The surface this antibody Fv covers on its target, a DUF7683 domain-containing protein from Bacteroidota, spans several strands and their neighbouring loops. It is rich in acidic side chains, with aromatic and aliphatic patches among them.

Target sequence: MNIVREIVAYQKEGDKFIDSVEIDLSIEKLIEILNVNIEDDPGVYLVYEIDKKQFFKLLELAPELSKINFDEGAIYYECSEIK

Starting binder: VH: QVQLVQSGAEVKKPGASVKVSCKASGYNFRHHEISWVRQAPGQGLEWMGVIDYDGDTAYAQKLQGRVTMTTDTSTSTAYMELRSLRSDDTAVYYCARIQRSRRGVWGQGTTVTVSS VL: DIQMTQSPSSLSASVGDRVTITCRASEDIYKYLSWYQQKPGKAPKLLIYAADKLRTGVPSRFSGSGSGTDFTLTISSLQPEDFATYYCQQFYDLVTFGQGTKLEIK

This is the structural model for those sequences.
Amino acid sequence: MNIVREIVAYQKEGDKFIDSVEIDLSIEKLIEILNVNIEDDPGVYLVYEIDKKQFFKLLELAPELSKINFDEGAIYYECSEIK
Amino acid sequence: QVQLVQSGAEVKKPGASVKVSCKASGYNFRHHEISWVRQAPGQGLEWMGVIDYDGDTAYAQKLQGRVTMTTDTSTSTAYMELRSLRSDDTAVYYCARIQRSRRGVWGQGTTVTVSS
Amino acid sequence: DIQMTQSPSSLSASVGDRVTITCRASEDIYKYLSWYQQKPGKAPKLLIYAADKLRTGVPSRFSGSGSGTDFTLTISSLQPEDFATYYCQQFYDLVTFGQGTKLEIK
């Protein structure tokens, strides 16, 4: 099973998809940046809304995120279980 | 709005096959998996399997060998084919996004009736 | 396969009652569990994501709790539109549904 981890942008009003970027960060980095409670989500499989500080940290580690305009949408971390 | 729209009702004889379609709209089909779930009359929900946009699949063990799931990314459409139909395959078949989806989107359902 | 066992299989209640439905997983699924409501002839609707996160638009009388193997769906004050069948669903390792709980008017 291949895990796909993404940063996804949706319109702030409604739920229309704007764009997404696949990221390849370690679980340890994701736990730190997303403030994951590992007793609840040890695999970082749940959805997390991304604030500006978190987005900036992710961008430093994954420059491809420059494709996403943080101010144009509601930004989420999302994960898919199957490849 | 994110929507999953399924093909219409089917009536089949035992031994035939059925192929149900599920068209996604209102979002990028990329990186999104589609599960298929069925429900026999008066019964609970039964997960059949899942396909991702790359075409990778996982099937419920009980259906392995009889089910094939495919996608056509150019039309944002997923397909589920069930072969060698039996009367106990009579059910409503749903496509749904139910793995790691905060939206929980379901198709409207497709009734498949298998009768001699 | 991860088995999901709901309790009770059915229950009768009156408008205004507090209703509790439980779901038990055969192994630790952390918080990888969702709750669904289904009315006759309709597709299921997501109520609770990740054990305790209410889907946008779902009334606040619905709540979820639990982690690990034991999970609870609560309706704090039952309304006429809440008579339906409820399913839990794990998404830790593929997908398994509970057998359902039918909630009927008394």

All structures and binding outcomes here are computed predictions, not measurements. Numbering runs sequentially along each chain. Binder residues are marked heavy-chain or light-chain, and each mutant is built from the best design so far, called the working design.

Is heavy-chain R30T with Q99M a favourable change?

Result: Neutral, as predicted binding stays about the same. Heavy-chain Arg30 only grazes the target, and heavy-chain Gln99 gives up a hydrogen bond to target Glu81. Neither replacement makes steady contact, so those interactions seem dispensable. The starting binder stays.

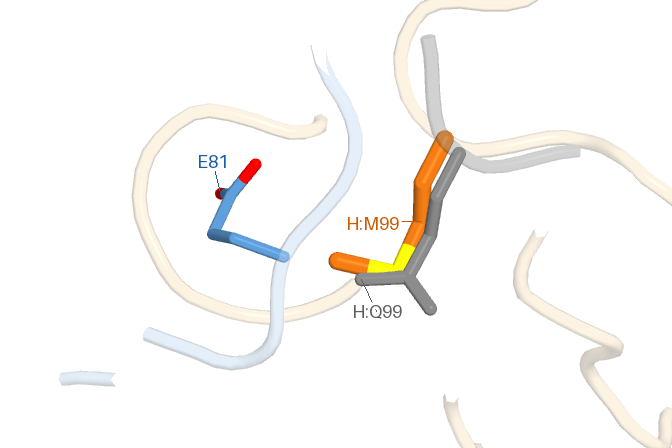
Heavy-chain Q99M beside target Glu81, with the old side chain gray, the new one orange and the target blue. Throughout, dashed lines are the polar contacts of just the one model drawn; only those that persist from model to model count as bonds in the text.

Would I regret ordering heavy-chain Y27R with light-chain Y32F, Y49S and L94I?

Result: Probably; predicted binding is far worse, and the mutant cannot be placed reliably on the target. Three of the replaced residues only brush the surface. Light-chain Tyr32, however, nestles against target Pro42, Tyr45 and Leu46 and hydrogen-bonds to Asp41 and the Gly43 backbone. Its lost hydroxyl is a plausible culprit, though not an isolated one.

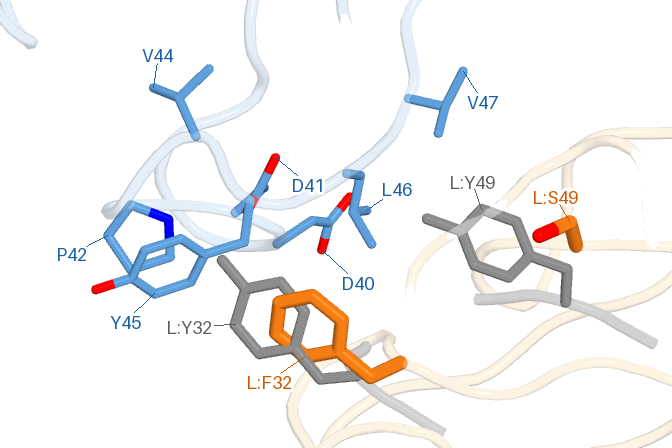
Light-chain Y32F and Y49S with target Asp41, Tyr45, Leu46 and Val47.

Does heavy-chain N28P with Q99K make a better binder than the working design?

Result: Yes, it is predicted to bind better, and both edits are carried forward. The proline rests on target Phe17, as the asparagine does. The lysine trades the hydrogen bond to target Glu81 for glancing contact, while heavy-chain Arg102 gains packing against target Tyr10. A stiffer loop or added positive charge could explain the gain.

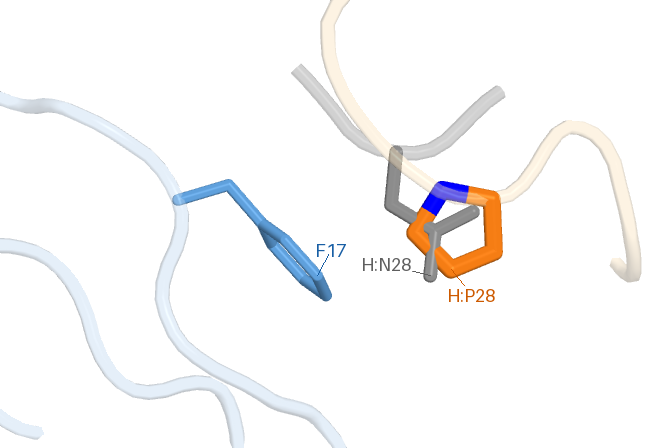
Heavy-chain N28P beside target Phe17.

Suppose heavy-chain P28N and R30T are introduced. What happens to binding?

Result: It is expected to weaken. Either residue at heavy-chain position 28 lies against target Phe17, and neither at position 30 holds a contact, so the contacts do not explain the drop.

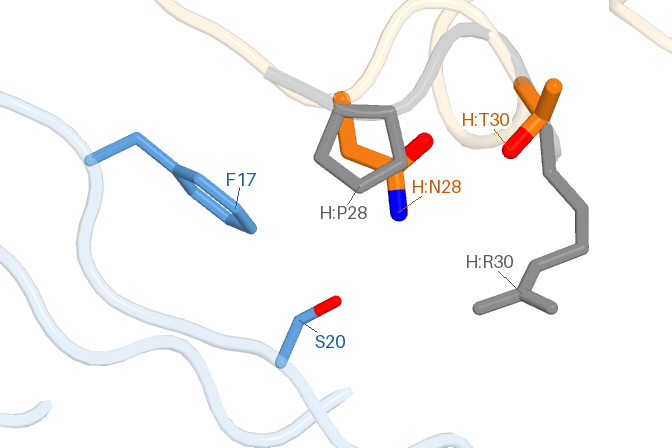
Heavy-chain P28N and R30T with target Phe17 and Ser20.

What is the verdict on heavy-chain P28N, H31D and D52E: help, hindrance or neither?

Result: A large hindrance to predicted binding. Heavy-chain position 28 loses target Phe17, position 52 shifts from target Ile82 to Glu81, and the new aspartate sits close to target Glu6. Repulsion there may contribute. A new salt bridge from heavy-chain Lys99 to target Glu81 does not rescue the mutant.

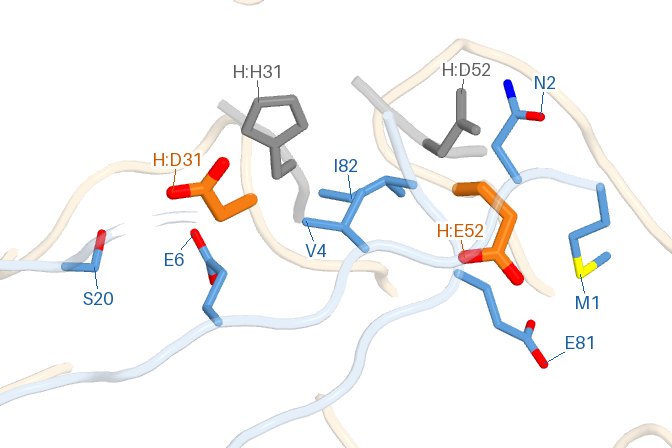
Heavy-chain H31D and D52E with target Glu6, Glu81 and Ile82.

Is heavy-chain T57G with light-chain Y30F and L94Y favourable?

Result: Neither favourable nor harmful in the prediction, so the working design stands. Light-chain Phe30 keeps target Pro42 but loses Asp40, light-chain position 94 eases off target Lys83, and heavy-chain position 57 remains marginal. A new hydrogen bond from light-chain Tyr49 to the target's Val47 backbone may offset the losses.

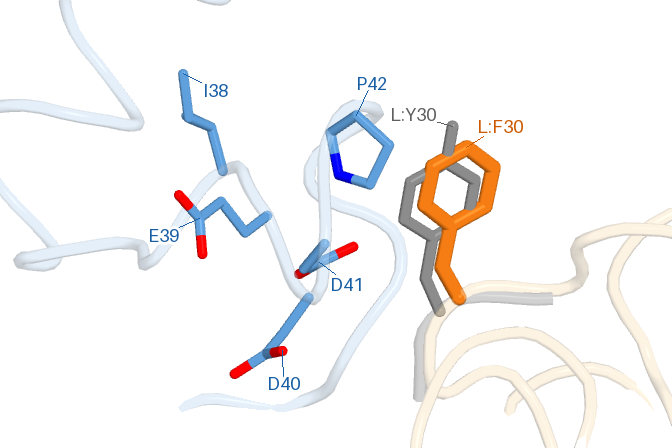
Light-chain Y30F with target Asp40, Asp41 and Pro42.

Is heavy-chain G26K, P28A and R100G with light-chain Y32E an order I would regret?

Result: Probably; computed binding falls sharply, with no dependable bound structure. The three original heavy-chain residues lie by target Phe17, Cys79 and Ser80. The light-chain edit swaps a well-packed ring for an acid beside target Asp41, which looks costly, although glycine could also loosen heavy-chain CDR3.

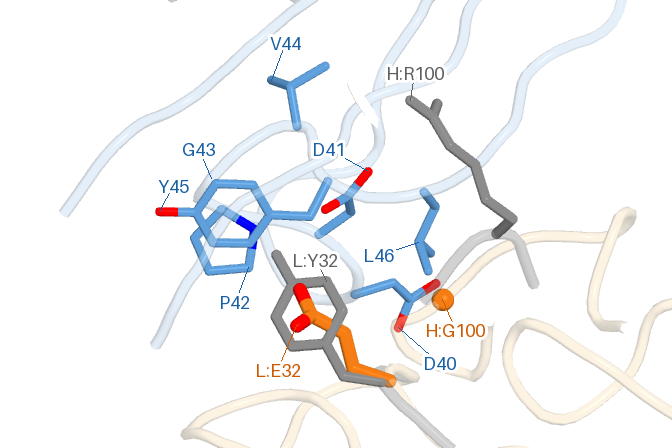
Light-chain Y32E and heavy-chain R100G, laid onto the working design's pose, with target Asp41, Tyr45 and Leu46.

Does the heavy-chain P28N, H32R and R103L mutant outdo the working design?

Result: Yes, it is the better predicted binder and becomes the working design. Where heavy-chain His32 has no steady contact, arginine forms salt bridges with target Glu6 and Glu78 and a hydrogen bond to Tyr10. Heavy-chain Leu103 still touches target Asp15 but forfeits the salt bridge, and heavy-chain Asn28 stays on target Phe17. The new charge pairs may outweigh that loss, but the edits share the credit.

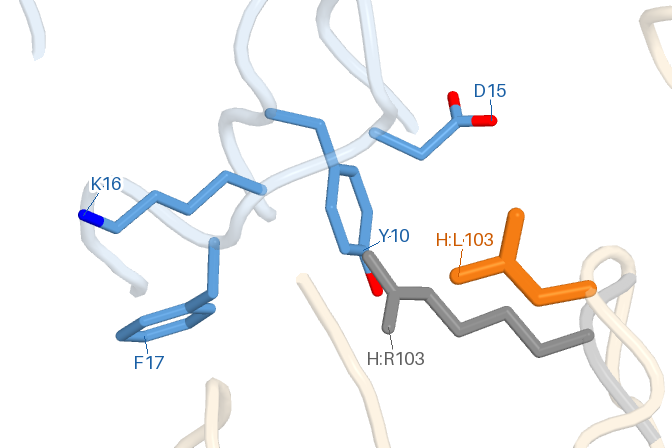
Heavy-chain R103L with target Tyr10, Asp15, Lys16 and Phe17.

What would happen with heavy-chain T57S and R102F plus light-chain Y49W?

Result: Modelled binding weakens greatly, and no trustworthy pose emerges. Heavy-chain Arg102 lies against target Tyr10, Val47 and Tyr76 while pairing with Asp15 and Glu78, and phenylalanine cannot supply that charge. Tryptophan might also crowd target Val47, where light-chain Tyr49 rests. Heavy-chain Thr57 has little contact to lose.

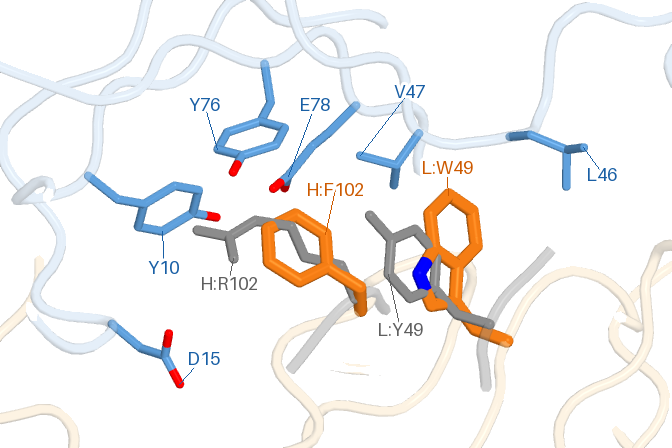
Heavy-chain R102F and light-chain Y49W with target Tyr10, Asp15, Val47, Tyr76 and Glu78.

Are heavy-chain Y27L and H31D a help, a hindrance or neither?

Result: A hindrance, the prediction says. Heavy-chain position 27 skims target Phe17 either way. Heavy-chain Asp31 keeps a backbone hydrogen bond to target Ser80, but replaces histidine's hydrogen bond and packing at target Glu6 with a like charge, again suggesting repulsion.

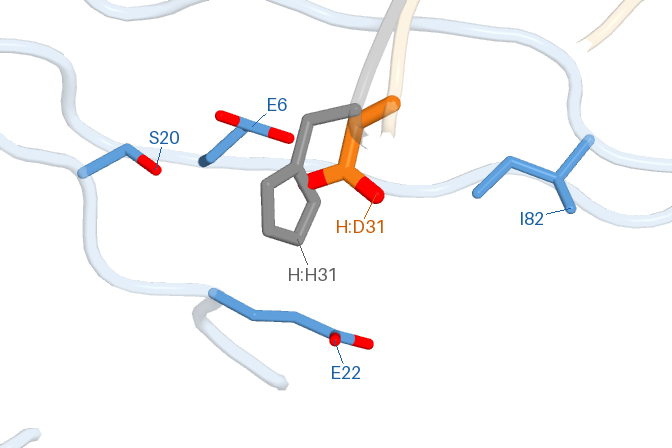
Heavy-chain H31D with target Glu6, Ser20, Glu22 and Ile82.

Do heavy-chain Y27L, D52E, D56F and S101T add up to a favourable change?

Result: Yes, predicted binding improves, and all four are kept. Heavy-chain Phe56 leans on target Lys83, where the aspartate only grazes Ile82. Heavy-chain Glu52 moves from target Ile82 to Glu81 despite their like charges, while the leucine and threonine make slight contact. Elsewhere, heavy-chain Gly26 and Asn28 gain hydrogen bonds to target Phe17 and Ser20, and heavy-chain Val2 meets target Lys16, so the benefit may be spread out.

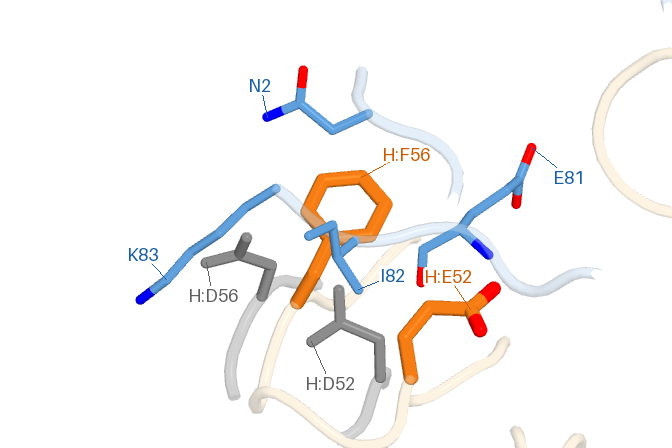
Heavy-chain D56F and D52E with target Glu81, Ile82 and Lys83.

Would I be sorry to order heavy-chain R32H with light-chain K31N and F91L?

Result: Probably; expected binding is much worse, and the binder's placement becomes uncertain. The edits remove the charges that pair heavy-chain Arg32 with target Glu6 and Glu78 and light-chain Lys31 with target Asp40, along with a ring resting on target Leu46. Their separate costs are unknown.

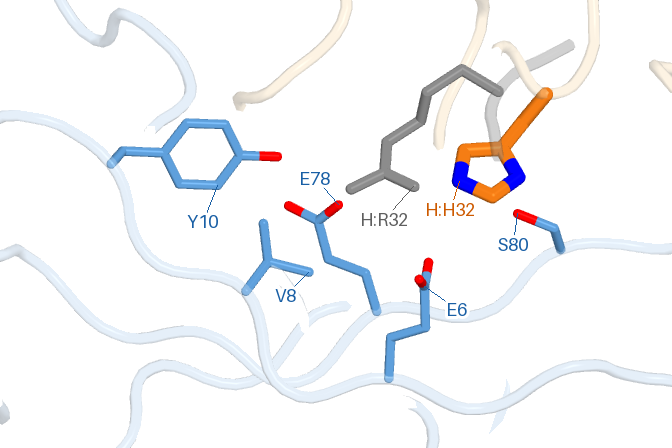
Heavy-chain R32H, laid onto the working design's pose, with target Glu6, Tyr10 and Glu78.

Is the heavy-chain R32N and D54E version a better binder than the working design?

Result: No, they are predicted to be on par, and neither edit is kept. The arginine's salt bridges vanish, as do the aspartate's contacts with target Ile82 and Lys83. Heavy-chain His31 gains a hydrogen bond to target Glu6 and heavy-chain Phe56 reaches target Glu81, perhaps compensating. Those salt bridges appear not to be essential.

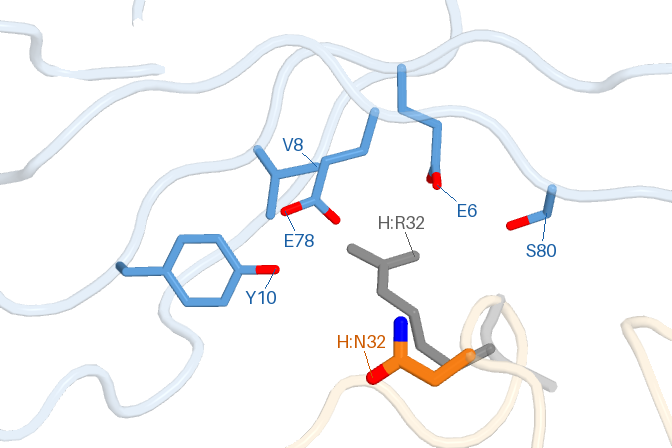
Heavy-chain R32N with target Glu6, Tyr10 and Glu78.

Suppose heavy-chain R100L and light-chain F91W go in. How does binding respond?

Result: It is predicted to weaken a great deal. Leucine keeps the packing against target Tyr45 and Cys79 but loses arginine's salt bridge to Glu81 and hydrogen bond to the Cys79 backbone. Tryptophan retains target Leu46 and adds Tyr45. Lost polar contacts are a likely cause, though the larger ring could also matter.

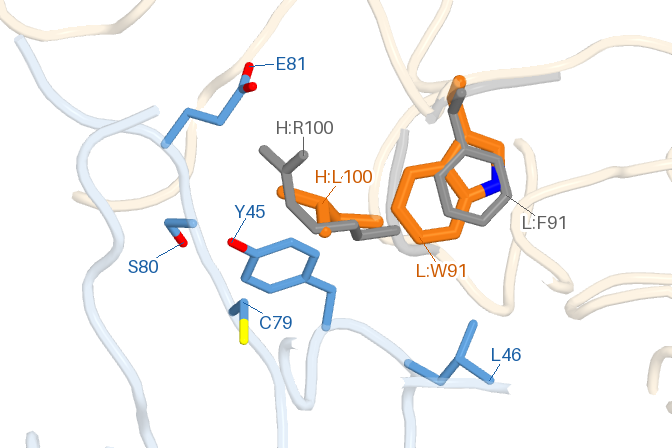
Heavy-chain R100L and light-chain F91W with target Tyr45, Leu46, Cys79 and Glu81.

Help, hindrance or neither: heavy-chain L27H and R32I with light-chain K31S and Y32R?

Result: A major hindrance to computed binding, leaving no reliable pose. Heavy-chain Leu27 is peripheral, and heavy-chain Arg32 can be replaced in at least one setting. Suspicion therefore falls on the light-chain pair, which normally grips target Asp40, Asp41, Tyr45 and Leu46.

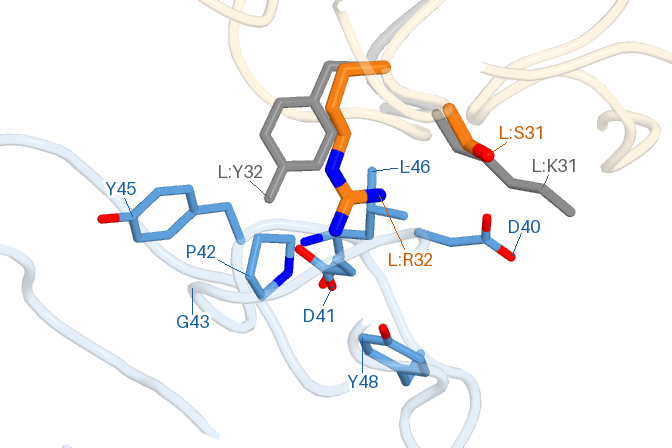
Light-chain Y32R and K31S, laid onto the working design's pose, with target Asp40, Asp41, Tyr45 and Leu46.

The best design overall carries heavy-chain Y27L, H32R, D52E, D56F, Q99K, S101T and R103L, with the light chain unchanged. It is predicted to bind far better than the start, with a confidently modelled interface.

Final binder: VH: QVQLVQSGAEVKKPGASVKVSCKASGLNFRHREISWVRQAPGQGLEWMGVIEYDGFTAYAQKLQGRVTMTTDTSTSTAYMELRSLRSDDTAVYYCARIKRTRLGVWGQGTTVTVSS VL: DIQMTQSPSSLSASVGDRVTITCRASEDIYKYLSWYQQKPGKAPKLLIYAADKLRTGVPSRFSGSGSGTDFTLTISSLQPEDFATYYCQQFYDLVTFGQGTKLEIK

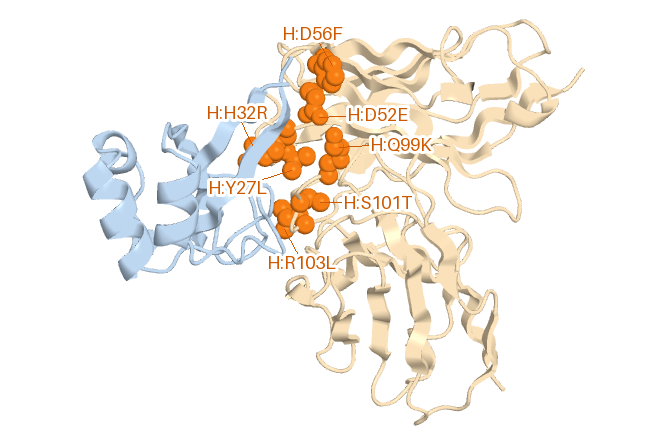
The final complex, with the target pale blue, the binder pale orange and side chains that differ from the start as orange spheres.

For this target, the predictions favour positive charges facing its acids, backed by aromatic packing. In the heavy chain, that means Arg100 and Lys99 at target Glu81, and Arg102 across target Tyr10, Val47 and Tyr76 while pairing with Asp15. Heavy-chain His31 suits target Glu6, and Arg32 beside it fits well but seems optional. In the light chain, they favour Lys31 at target Asp40, Tyr32 offering a hydrogen bond to target Asp41 and a ring to Tyr45 and Leu46, and Phe91 against that same leucine.

They disfavour aspartate at heavy-chain position 31, and every mutant replacing heavy-chain Arg100 or Arg102, or light-chain Lys31, Tyr32 or Phe91, though each of those edits comes with others. Charge is best judged site by site, since the best design accommodates heavy-chain Glu52 next to target Glu81 and does without an arginine at heavy-chain position 103.